Reshaping a minibinder against an IPExxxVDY family protein

The surface this binder covers is a helix with loops and a strand beside it, on an IPExxxVDY family protein from Bacteroidota. The helix mixes tyrosines and a leucine with polar side chains, while the loops bring lysines to its edge. The binder, a 91-residue minibinder, meets this surface with its third and fourth helices.

The target, which may be one domain of the full protein: MSKKLSKNIDYFEEYHILAIVSHLKDYNLCYHINLDLALDLVKYEDLIFALPSVEESSFSWYYFADKVSRTFYYLIGNKGENSNLISSQKTVDYFFLIKNPVNYQLIKSIASRLRTIPNITAVFDFNIRQFKDMDLLLETNELHELEYINRRLSKDSL

The starting binder: HEELSIKEKIEEAYEEFKEDGGFEELAKKYKEESDGKMSAEELAEKVSEEMLAEFEEYIDELDPDEFNEFLRYFYNDFRSEFVDAVEEILQ

Backbone model:
Amino acid sequence: MSKKLSKNIDYFEEYHILAIVSHLKDYNLCYHINLDLALDLVKYEDLIFALPSVEESSFSWYYFADKVSRTFYYLIGNKGENSNLISSQKTVDYFFLIKNPVNYQLIKSIASRLRTIPNITAVFDFNIRQFKDMDLLLETNELHELEYINRRLSKDSL
Amino acid sequence: HEELSIKEKIEEAYEEFKEDGGFEELAKKYKEESDGKMSAEELAEKVSEEMLAEFEEYIDELDPDEFNEFLRYFYNDFRSEFVDAVEEILQ
């Protein structure tokens, strides 16, 4: 008898998303996040993403891996050339995706500190299950992260 | 056709801004707007935003590695110099 525990494991429980409304350019926002949260987000190639039946768009993409806690941070633009990253959220400028936070208090602390940054209009929790195609987005993001890691490993081998 | 690196272009634009009295003009603008009551941190934010806007066309041409080096160089080295130059004029 083969029974799987996959029905009891919620794939999305590892991810938390904060939505950010701000007129800051992506690099200005990245600087403030790095300063206030003591992170080291760095820019890589834009994330290329398309919903079914929608033209591809590119979205700004910043990344930091905290290898001690195994928490991963992604600052992703919501406004592409042809579409939004999350189409129901047209007023959101950026999503701050956090994978494997040490606890929910980290998420609350991050949101609170982001709200103190000048020129951020709003920060709120985005319910990851509210977006029908979230699994496609997360899979695309994970492949993009792997591409980044592989490119860095190639540079180190030289 | 070879060209200067984007970082070198930005450094040249910074020095030209400095030589043209750009910091004096920026300090004058903020002194008039705040009547001299802006905190150092508020000033640093305004200066940073205006200077990055001056470089926007060069920033848009950078590849990711160049871009990350520019931002590290700007925020670690140039930003404090911008703020110091403006604060000295405001005092």
């Amino acid at each position: 008898m083969s029974k799987k525990l996959s029905k009891n494991i919620d794939y999305f429980e590892e991810y938390h998303i904060l939505a950010i409304v701000s007129h800051l350019k992506d690099y200005n926002l990245c600087y403030h996040i790095n300063l206030d949260l003591a992170l080291d987000l760095v820019k890589y190639e834009d994330l290329i993403f398309a919903l079914p039946s929608v033209e591809e768009s590119s979205f700004s993409w910043y990344y930091f891996a905290d290898k001690v806690s195994r928490t991963f941070y992604y600052l992703i633009g919501n406004k592409g050339e042809n579409s939004n990253l999350i189409s129901s959220q047209k007023t959101v400028d950026y999503f701050f995706l956090i994978k494997n936070p040490v606890n929910y208090q980290l998420i609350k602390s991050i949101a609170s500190r982001l709200r103190t940054i000048p020129n951020i209009t709003a920060v709120f929790d985005f319910n990851i299950r509210q977006f029908k195609d979230m699994d496609l987005l997360l899979e695309t993001n994970e492949l993009h992260e792997l591409e980044y890691i592989n490119r860095r490993l190639s540079k180190d081998s030289l | 056709h070879e060209e200067l690196s984007i970082k070198e272009k930005i450094e040249e634009a910074y020095e030209e801004f400095k030589e043209d009295g750009g910091f004096e003009e920026l300090a004058k603008k903020y002194k008039e707007e705040s009547d001299g009551k802006m905190s150092a941190e508020e000033l640093a934010e305004k200066v940073s935003e205006e200077m990055l806007a001056e470089f926007e066309e060069y920033i848009d041409e950078l590849d990711p590695d160049e871009f990350n080096e520019f931002l590290r160089y700007f925020y670690n080295d140039f930003r404090s110099e911008f703020v110091d130059a403006v604060e000295e004029i405001l005092q």

Every structure here, and every verdict on binding, is computed rather than measured. Each variant is built from the best design so far, called the template, and compared with it.

1. When E49G/F67Q is introduced, the predicted complex is tighter. On the binder's third helix, Glu49 hydrogen-bonds to target Asn119, whereas Gly49 uses its backbone to bond to target Asn28. On the fourth helix, Gln67 keeps Phe67's packing against target Tyr27 and Lys43 and adds hydrogen bonds to Lys43 and Tyr62. The binder shifts, moving its Leu52 from target Tyr27 to Asn28 and Tyr31. Glycine may permit a closer approach, but neither change can be credited alone. This becomes the template.

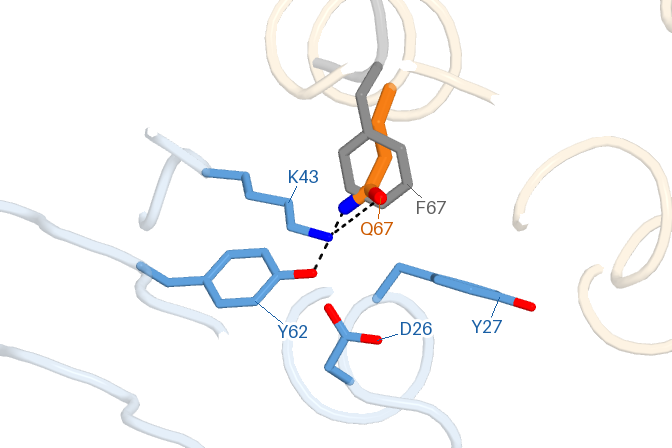
The F67Q change near target Tyr27, Lys43 and Tyr62, with the old side chain in gray, the new one in orange and target residues in blue. These views use one predicted model apiece and draw its polar contacts as dashes; some don't hold up in repeat predictions, and the text doesn't count them.

2. Introducing Y75F increases the binder's predicted affinity. Binder Tyr75, on the fourth helix, rests against target Tyr31 and Leu35, and Phe75 reaches Asn34 as well. The tyrosine has already lost its hydrogen bond to target Asn28 in the first variant, so removing the hydroxyl plausibly avoids burying an unpartnered polar group. Binder Glu45 also regains a hydrogen bond to target His32. The change is kept.

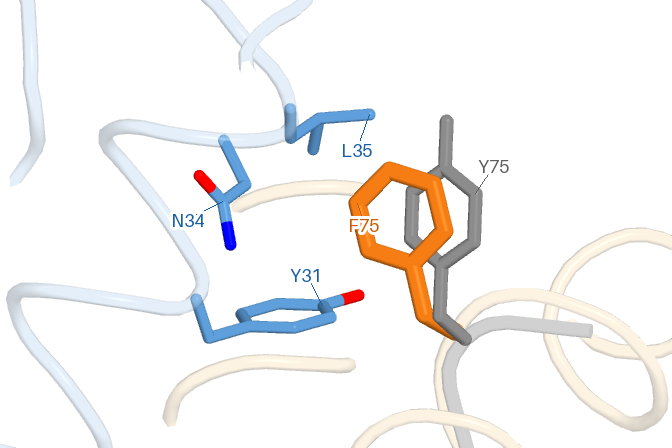
The Y75F change beside target Tyr31, Asn34 and Leu35.

3. The R79Q variant is predicted to associate far less readily than the template. Binder Arg79, a turn beyond Phe75, lies against target Leu35. With the shorter, uncharged glutamine, the binder cannot be placed reliably on the target. The old contact alone does not explain so large a loss, and arginine stays.

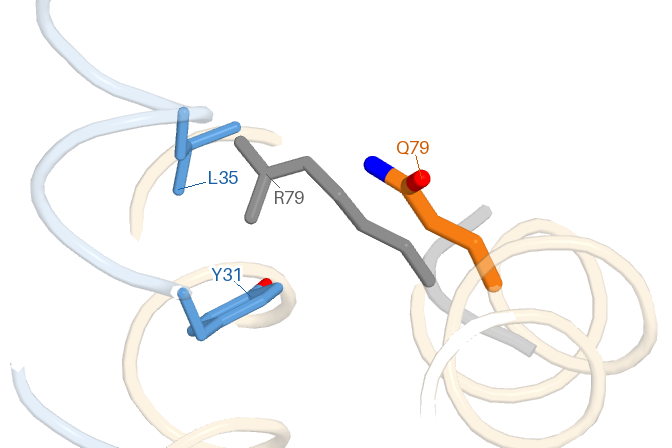
The R79Q change with target Tyr31 and Leu35.

4. In terms of computed binding, L43I is a step backward. Neither side chain at this third-helix position makes lasting contact with the target, yet binder Glu45 loses its hydrogen bond to target His32, and binder Ser48 its packing against target Tyr31. Isoleucine branches next to the backbone and may subtly alter how the helix sits. The template is unchanged.

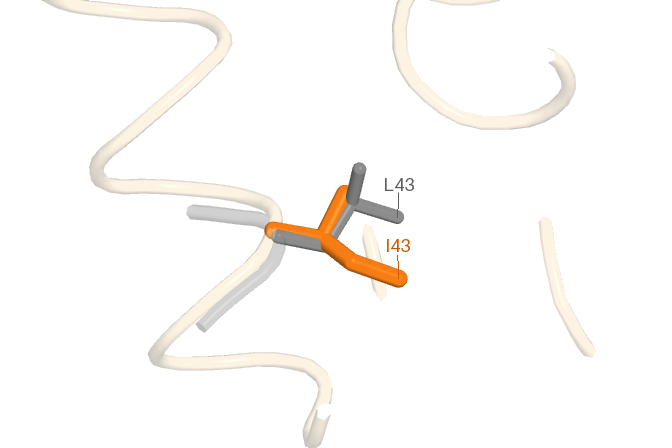
The L43I change, with the old binder laid onto the new pose and no target residue close enough to draw.

5. Within the binder, L52M/F55M increases the expected affinity. Both positions lie on the third helix. Leu52 touches target Asn28 and Tyr31, and Met52 extends that coverage to Tyr27, perhaps because a long, flexible chain fits well among aromatic rings. Binder position 55 has no stable target contact before or after, though it could contribute indirectly. Both changes are carried forward, even though binder Gln67 loses its hydrogen bond to target Tyr62.

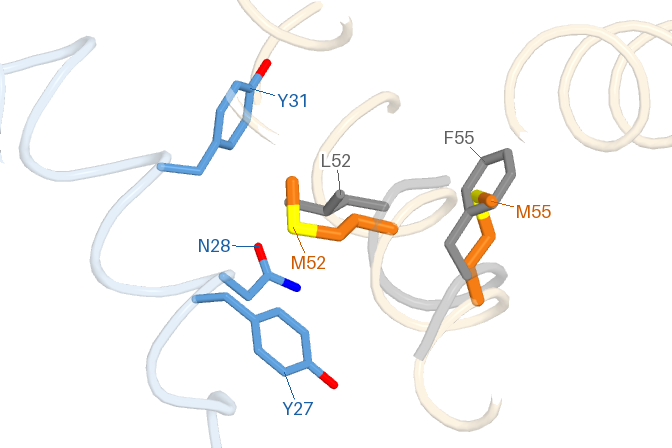
The L52M/F55M changes with target Tyr27, Asn28 and Tyr31.

6. The binder with G49T/I59F is expected to bind far less avidly than the template. Its Thr49 still hydrogen-bonds to target Asn28, but farther along the third helix, Phe59 meets target Lys43 where Ile59 met Tyr27. The binder shifts, and its Glu45 and Lys46 lose their packing against target Leu35 and Pro118, respectively. Extra bulk at either changed position could be responsible. Both changes are dropped.

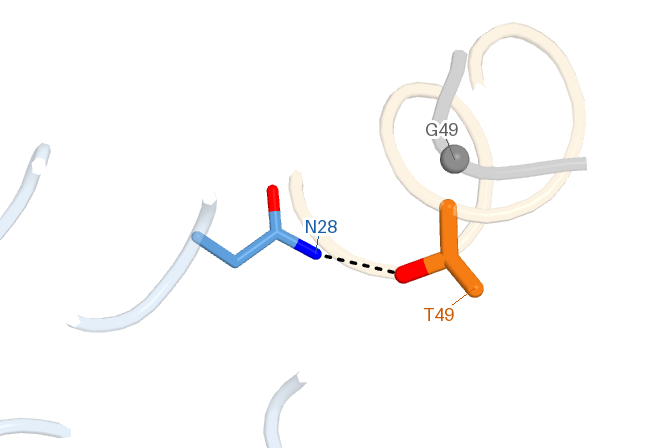
The G49T change beside target Asn28, with the old binder laid onto the new pose.

7. When M52I/E56K is introduced, the modelled complex is much weaker. In the template, binder Met52 spans target Tyr27, Asn28 and Tyr31, while binder Glu56, a turn away, lies against target Lys25 and Tyr27. The variant has no dependable bound arrangement. A lysine facing Lys25 could be repelled, and isoleucine may lack methionine's reach, but these effects cannot be separated. The template stands.

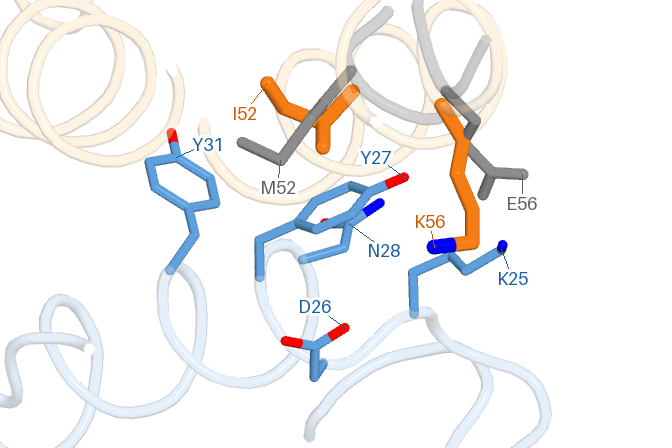
The M52I/E56K variant laid onto the earlier design's pose, near target Lys25, Tyr27, Asn28 and Tyr31.

8. Introducing S48Q sharply decreases the predicted affinity. Binder Ser48, on the third helix, both packs against and hydrogen-bonds to target Tyr31, which Gln48 only grazes. Binder Glu45 also lets go of target His32, and binder Gly49 loses its bond to target Asn28. The longer side chain seems to pry apart a closely fitted region, so serine is retained.

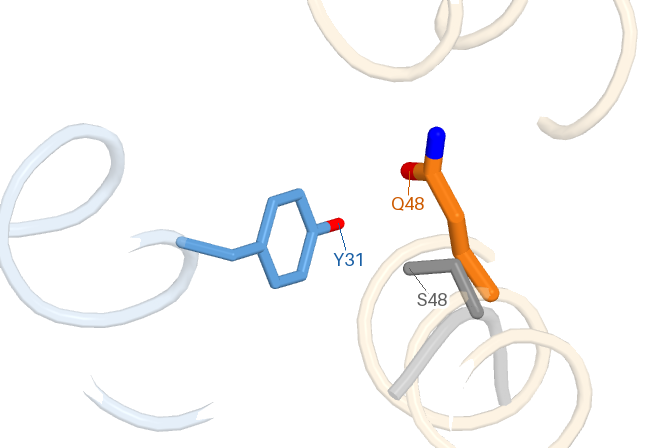
The S48Q change beside target Tyr31.

9. The E56L/L71V variant is computed to associate far less readily than the template. Binder Glu56 contacts target Lys25 and Tyr27, and binder Leu71, on the fourth helix, lightly brushes target Tyr27, Cys30 and Tyr31. The variant's placement is too uncertain to give new contacts. Removing a negative charge near the lysine may hurt, as may valine's shorter reach and poorer fit to a helix. Neither change is kept.

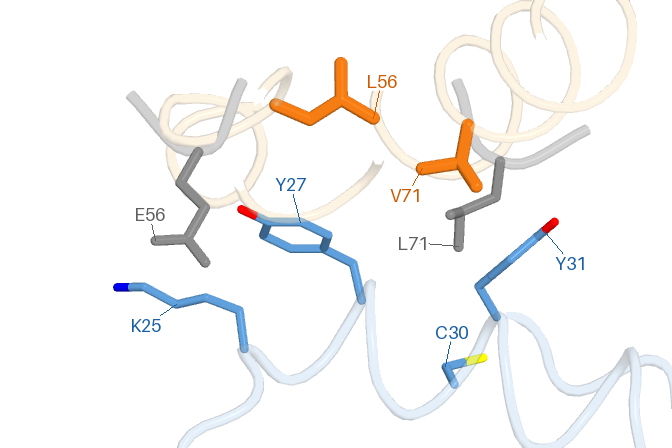
The E56L/L71V changes with target Lys25, Tyr27, Cys30 and Tyr31.

10. For predicted binding, A53F is a large step backward. Binder Ala53, on the third helix, sits just within reach of target Asn28, while Phe53 leans on target Leu24 instead. The ring may be too large for this close approach, although the contacts alone do not establish that. Alanine stays.

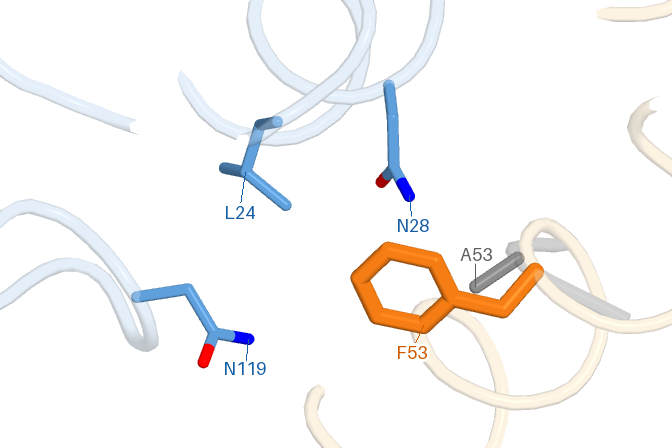
The A53F change among target Leu24, Asn28 and Asn119.

11. The P64I change increases the binder's computed affinity. Near the start of the fourth helix, Pro64 rests on target loop residues Lys43 and Tyr44, and Ile64 also reaches the target's Glu45. The larger hydrophobic side chain probably covers this loop more fully. Elsewhere, binder Phe75 picks up contact with target Asn34, while binder Gln67 stops packing against target Lys43. This is the new template.

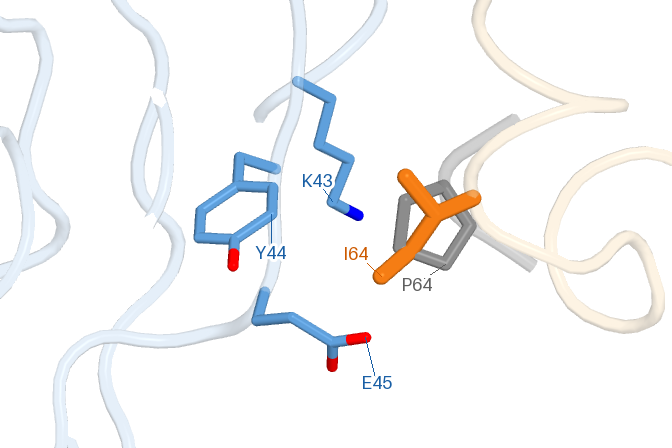
The P64I change beside target Lys43, Tyr44 and Glu45.

12. The binder with A53Y/L71M is predicted to bind much less avidly than the template. Its Tyr53, like the alanine, only skims target Asn28. Binder Leu71 now nestles against target Tyr27 and Cys30, and Met71 trades these for Tyr31. Either that trade or another large ring at binder position 53 could account for the loss. Both changes are discarded.

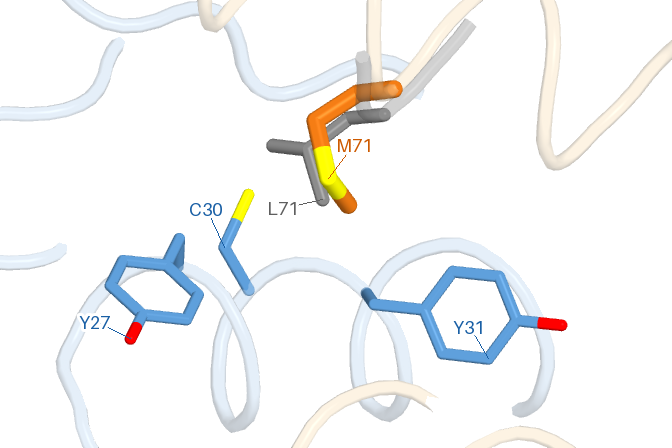
The L71M change with target Tyr27, Cys30 and Tyr31.

13. With F74L introduced, the computed complex is weaker. Both side chains at this fourth-helix position contact target Tyr31, but with leucine, the neighboring binder Phe75 loses touch with target Asn34. The broad aromatic ring may support the local packing better, and Phe74 remains.

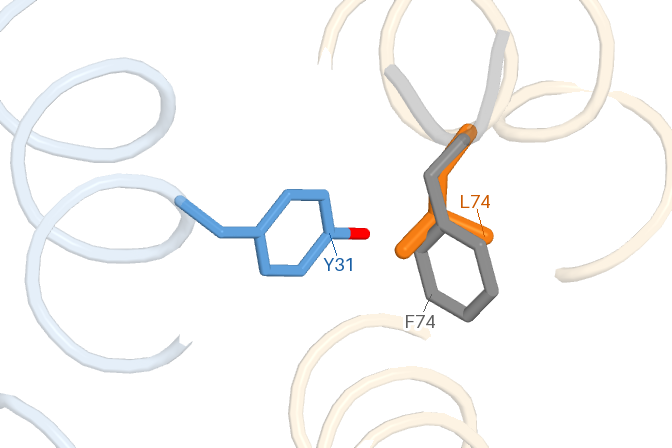
The F74L change beside target Tyr31.

14. Introducing I59A/I64V greatly decreases the expected affinity. Binder Ala59 still touches target Tyr27, as Ile59 does, and binder Val64 keeps target Lys43 and Tyr44 but no longer reaches the target's Glu45. The binder's own Glu45 also parts from target His32. Both changes trim hydrophobic surface, a likely cost whose division between them is unknown. The isoleucines stay.

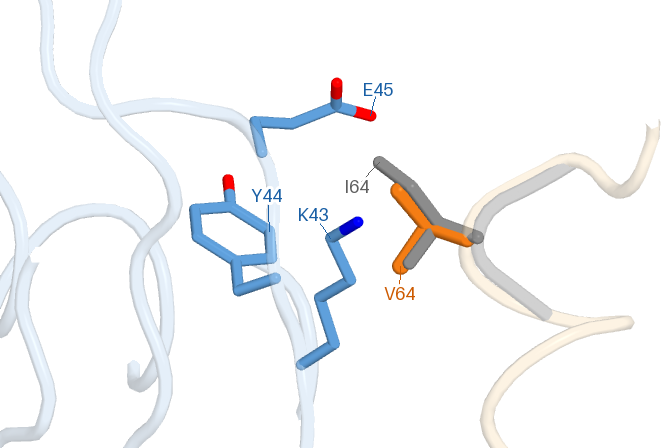
The I64V change with target Lys43, Tyr44 and Glu45.

15. The L71R variant is expected to associate far less readily than the template. Binder Leu71 sits against target Tyr27 and Cys30, and with arginine there, no trustworthy complex emerges. A long, charged side chain is probably hard to accommodate in this largely nonpolar spot. Leucine is retained.

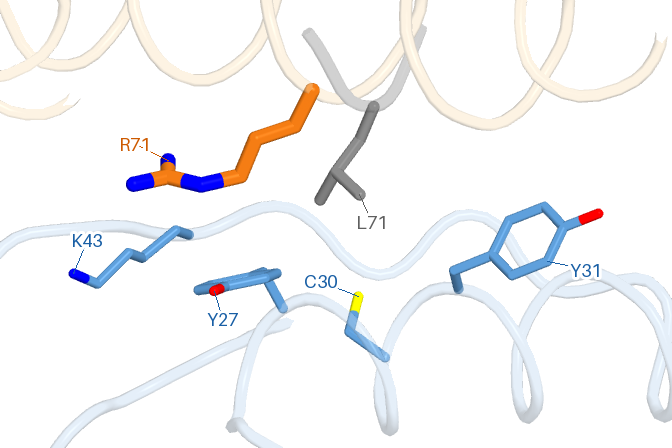
The L71R change among target Tyr27, Cys30, Tyr31 and Lys43.

16. In terms of modelled binding, E45L/F74Y is a step back. Binder Glu45 lies against target His32 and Leu35, close to the like-charged Asp36. Leucine keeps that packing and removes the charge conflict, but cannot hydrogen-bond to His32. Binder Tyr74 contacts target Tyr31 as Phe74 does, while binder Phe75 loses target Asn34. The missing hydrogen bond or the added hydroxyl may outweigh any electrostatic relief. The template holds.

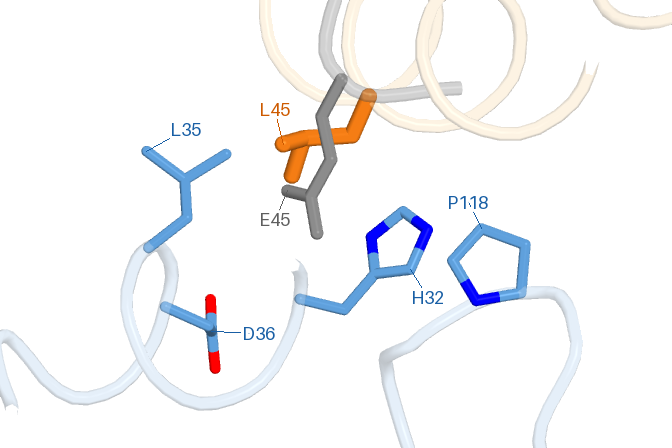
The E45L change with target His32, Leu35, Asp36 and Pro118.

17. Within the binder, G49Q/M52K steeply decreases the predicted affinity. The template's Gly49 bonds through its backbone to target Asn28, and its Met52 covers target Tyr27, Asn28 and Tyr31. The variant finds no convincing position on the target. Glutamine may crowd the close approach, and lysine may bring a charge where nonpolar packing is preferred. Neither is carried forward.

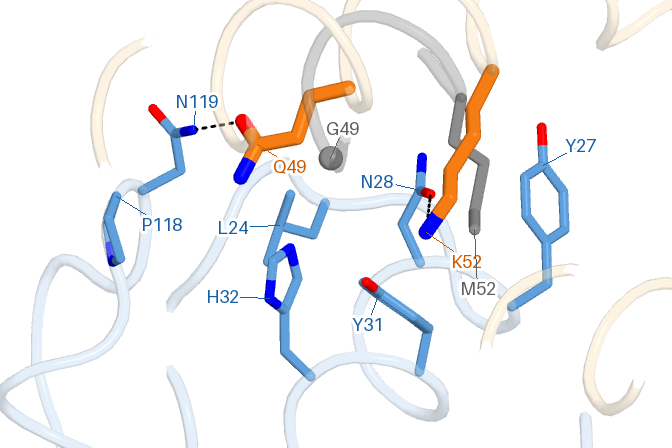
The G49Q/M52K changes near target Tyr27, Asn28, Tyr31 and His32.

18. The binder with A13M is predicted to bind more avidly than the template. Position 13 lies on its first helix, where neither residue makes sustained contact with the target. At the interface, binder Phe78 gains contact with target Leu35 as binder Arg79 loses it, and binder Phe75 leaves target Tyr31. Methionine may adjust the packing between the binder's helices, but the contacts do not clearly explain the gain. The change is kept.

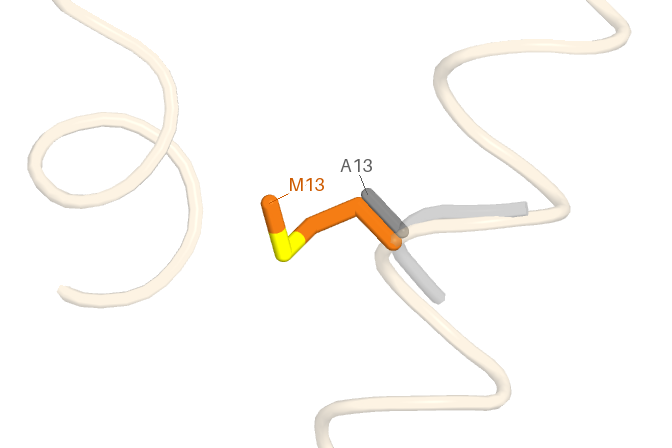
The A13M change, with no target residue close enough to draw.

The best design is this last variant, carrying A13M/E49G/L52M/F55M/P64I/F67Q/Y75F. It is predicted to bind far better than the starting binder, and its interface is modelled with confidence.

Its sequence: HEELSIKEKIEEMYEEFKEDGGFEELAKKYKEESDGKMSAEELAEKVSGEMMAEMEEYIDELDIDEQNEFLRYFFNDFRSEFVDAVEEILQ

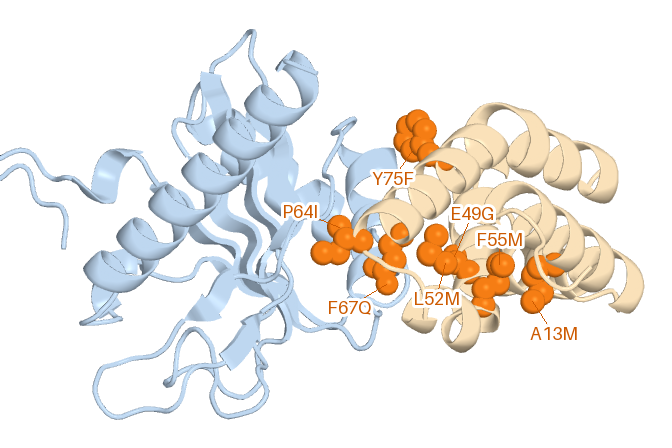
The whole final complex, with the target in pale blue, the binder in pale orange and side chains that differ from the start as orange spheres.

The predictions favor a binder whose third helix lies close against target Tyr27, Asn28, Tyr31 and His32. That means small residues at binder positions 48, 49 and 53: serine to hydrogen-bond to target Tyr31, glycine to offer its backbone to target Asn28, and alanine a turn along. Around them, binder Met52 and Ile59 supply hydrophobic contact with target Tyr27. Acidic residues flank this patch, with binder Glu45 bonding to target His32, and binder Glu56 and Asp60 meeting target Lys25, the aspartate through a salt bridge.

On the fourth helix, the predictions favor binder Ile64 against the target's Lys43 to Glu45 loop, with binder Gln67 and Asn68 hydrogen-bonding to that lysine. The rest is nonpolar: binder Leu71 against target Tyr27 and Cys30, and binder phenylalanines 74, 75 and 78 along target Tyr31, Asn34 and Leu35.

The clearest things to avoid in the binder, each predicted to weaken binding on its own, are glutamine at 48 or 79, phenylalanine at 53, arginine at 71, leucine at 74 and isoleucine at 43. Paired changes also argue, less directly, against enlarging position 49, replacing Met52, removing the acid at 45 or 56, or shrinking 59 and 64. Finally, the predicted preference for binder Met13 and Leu43 suggests that residues with no lasting target contact deserve attention too.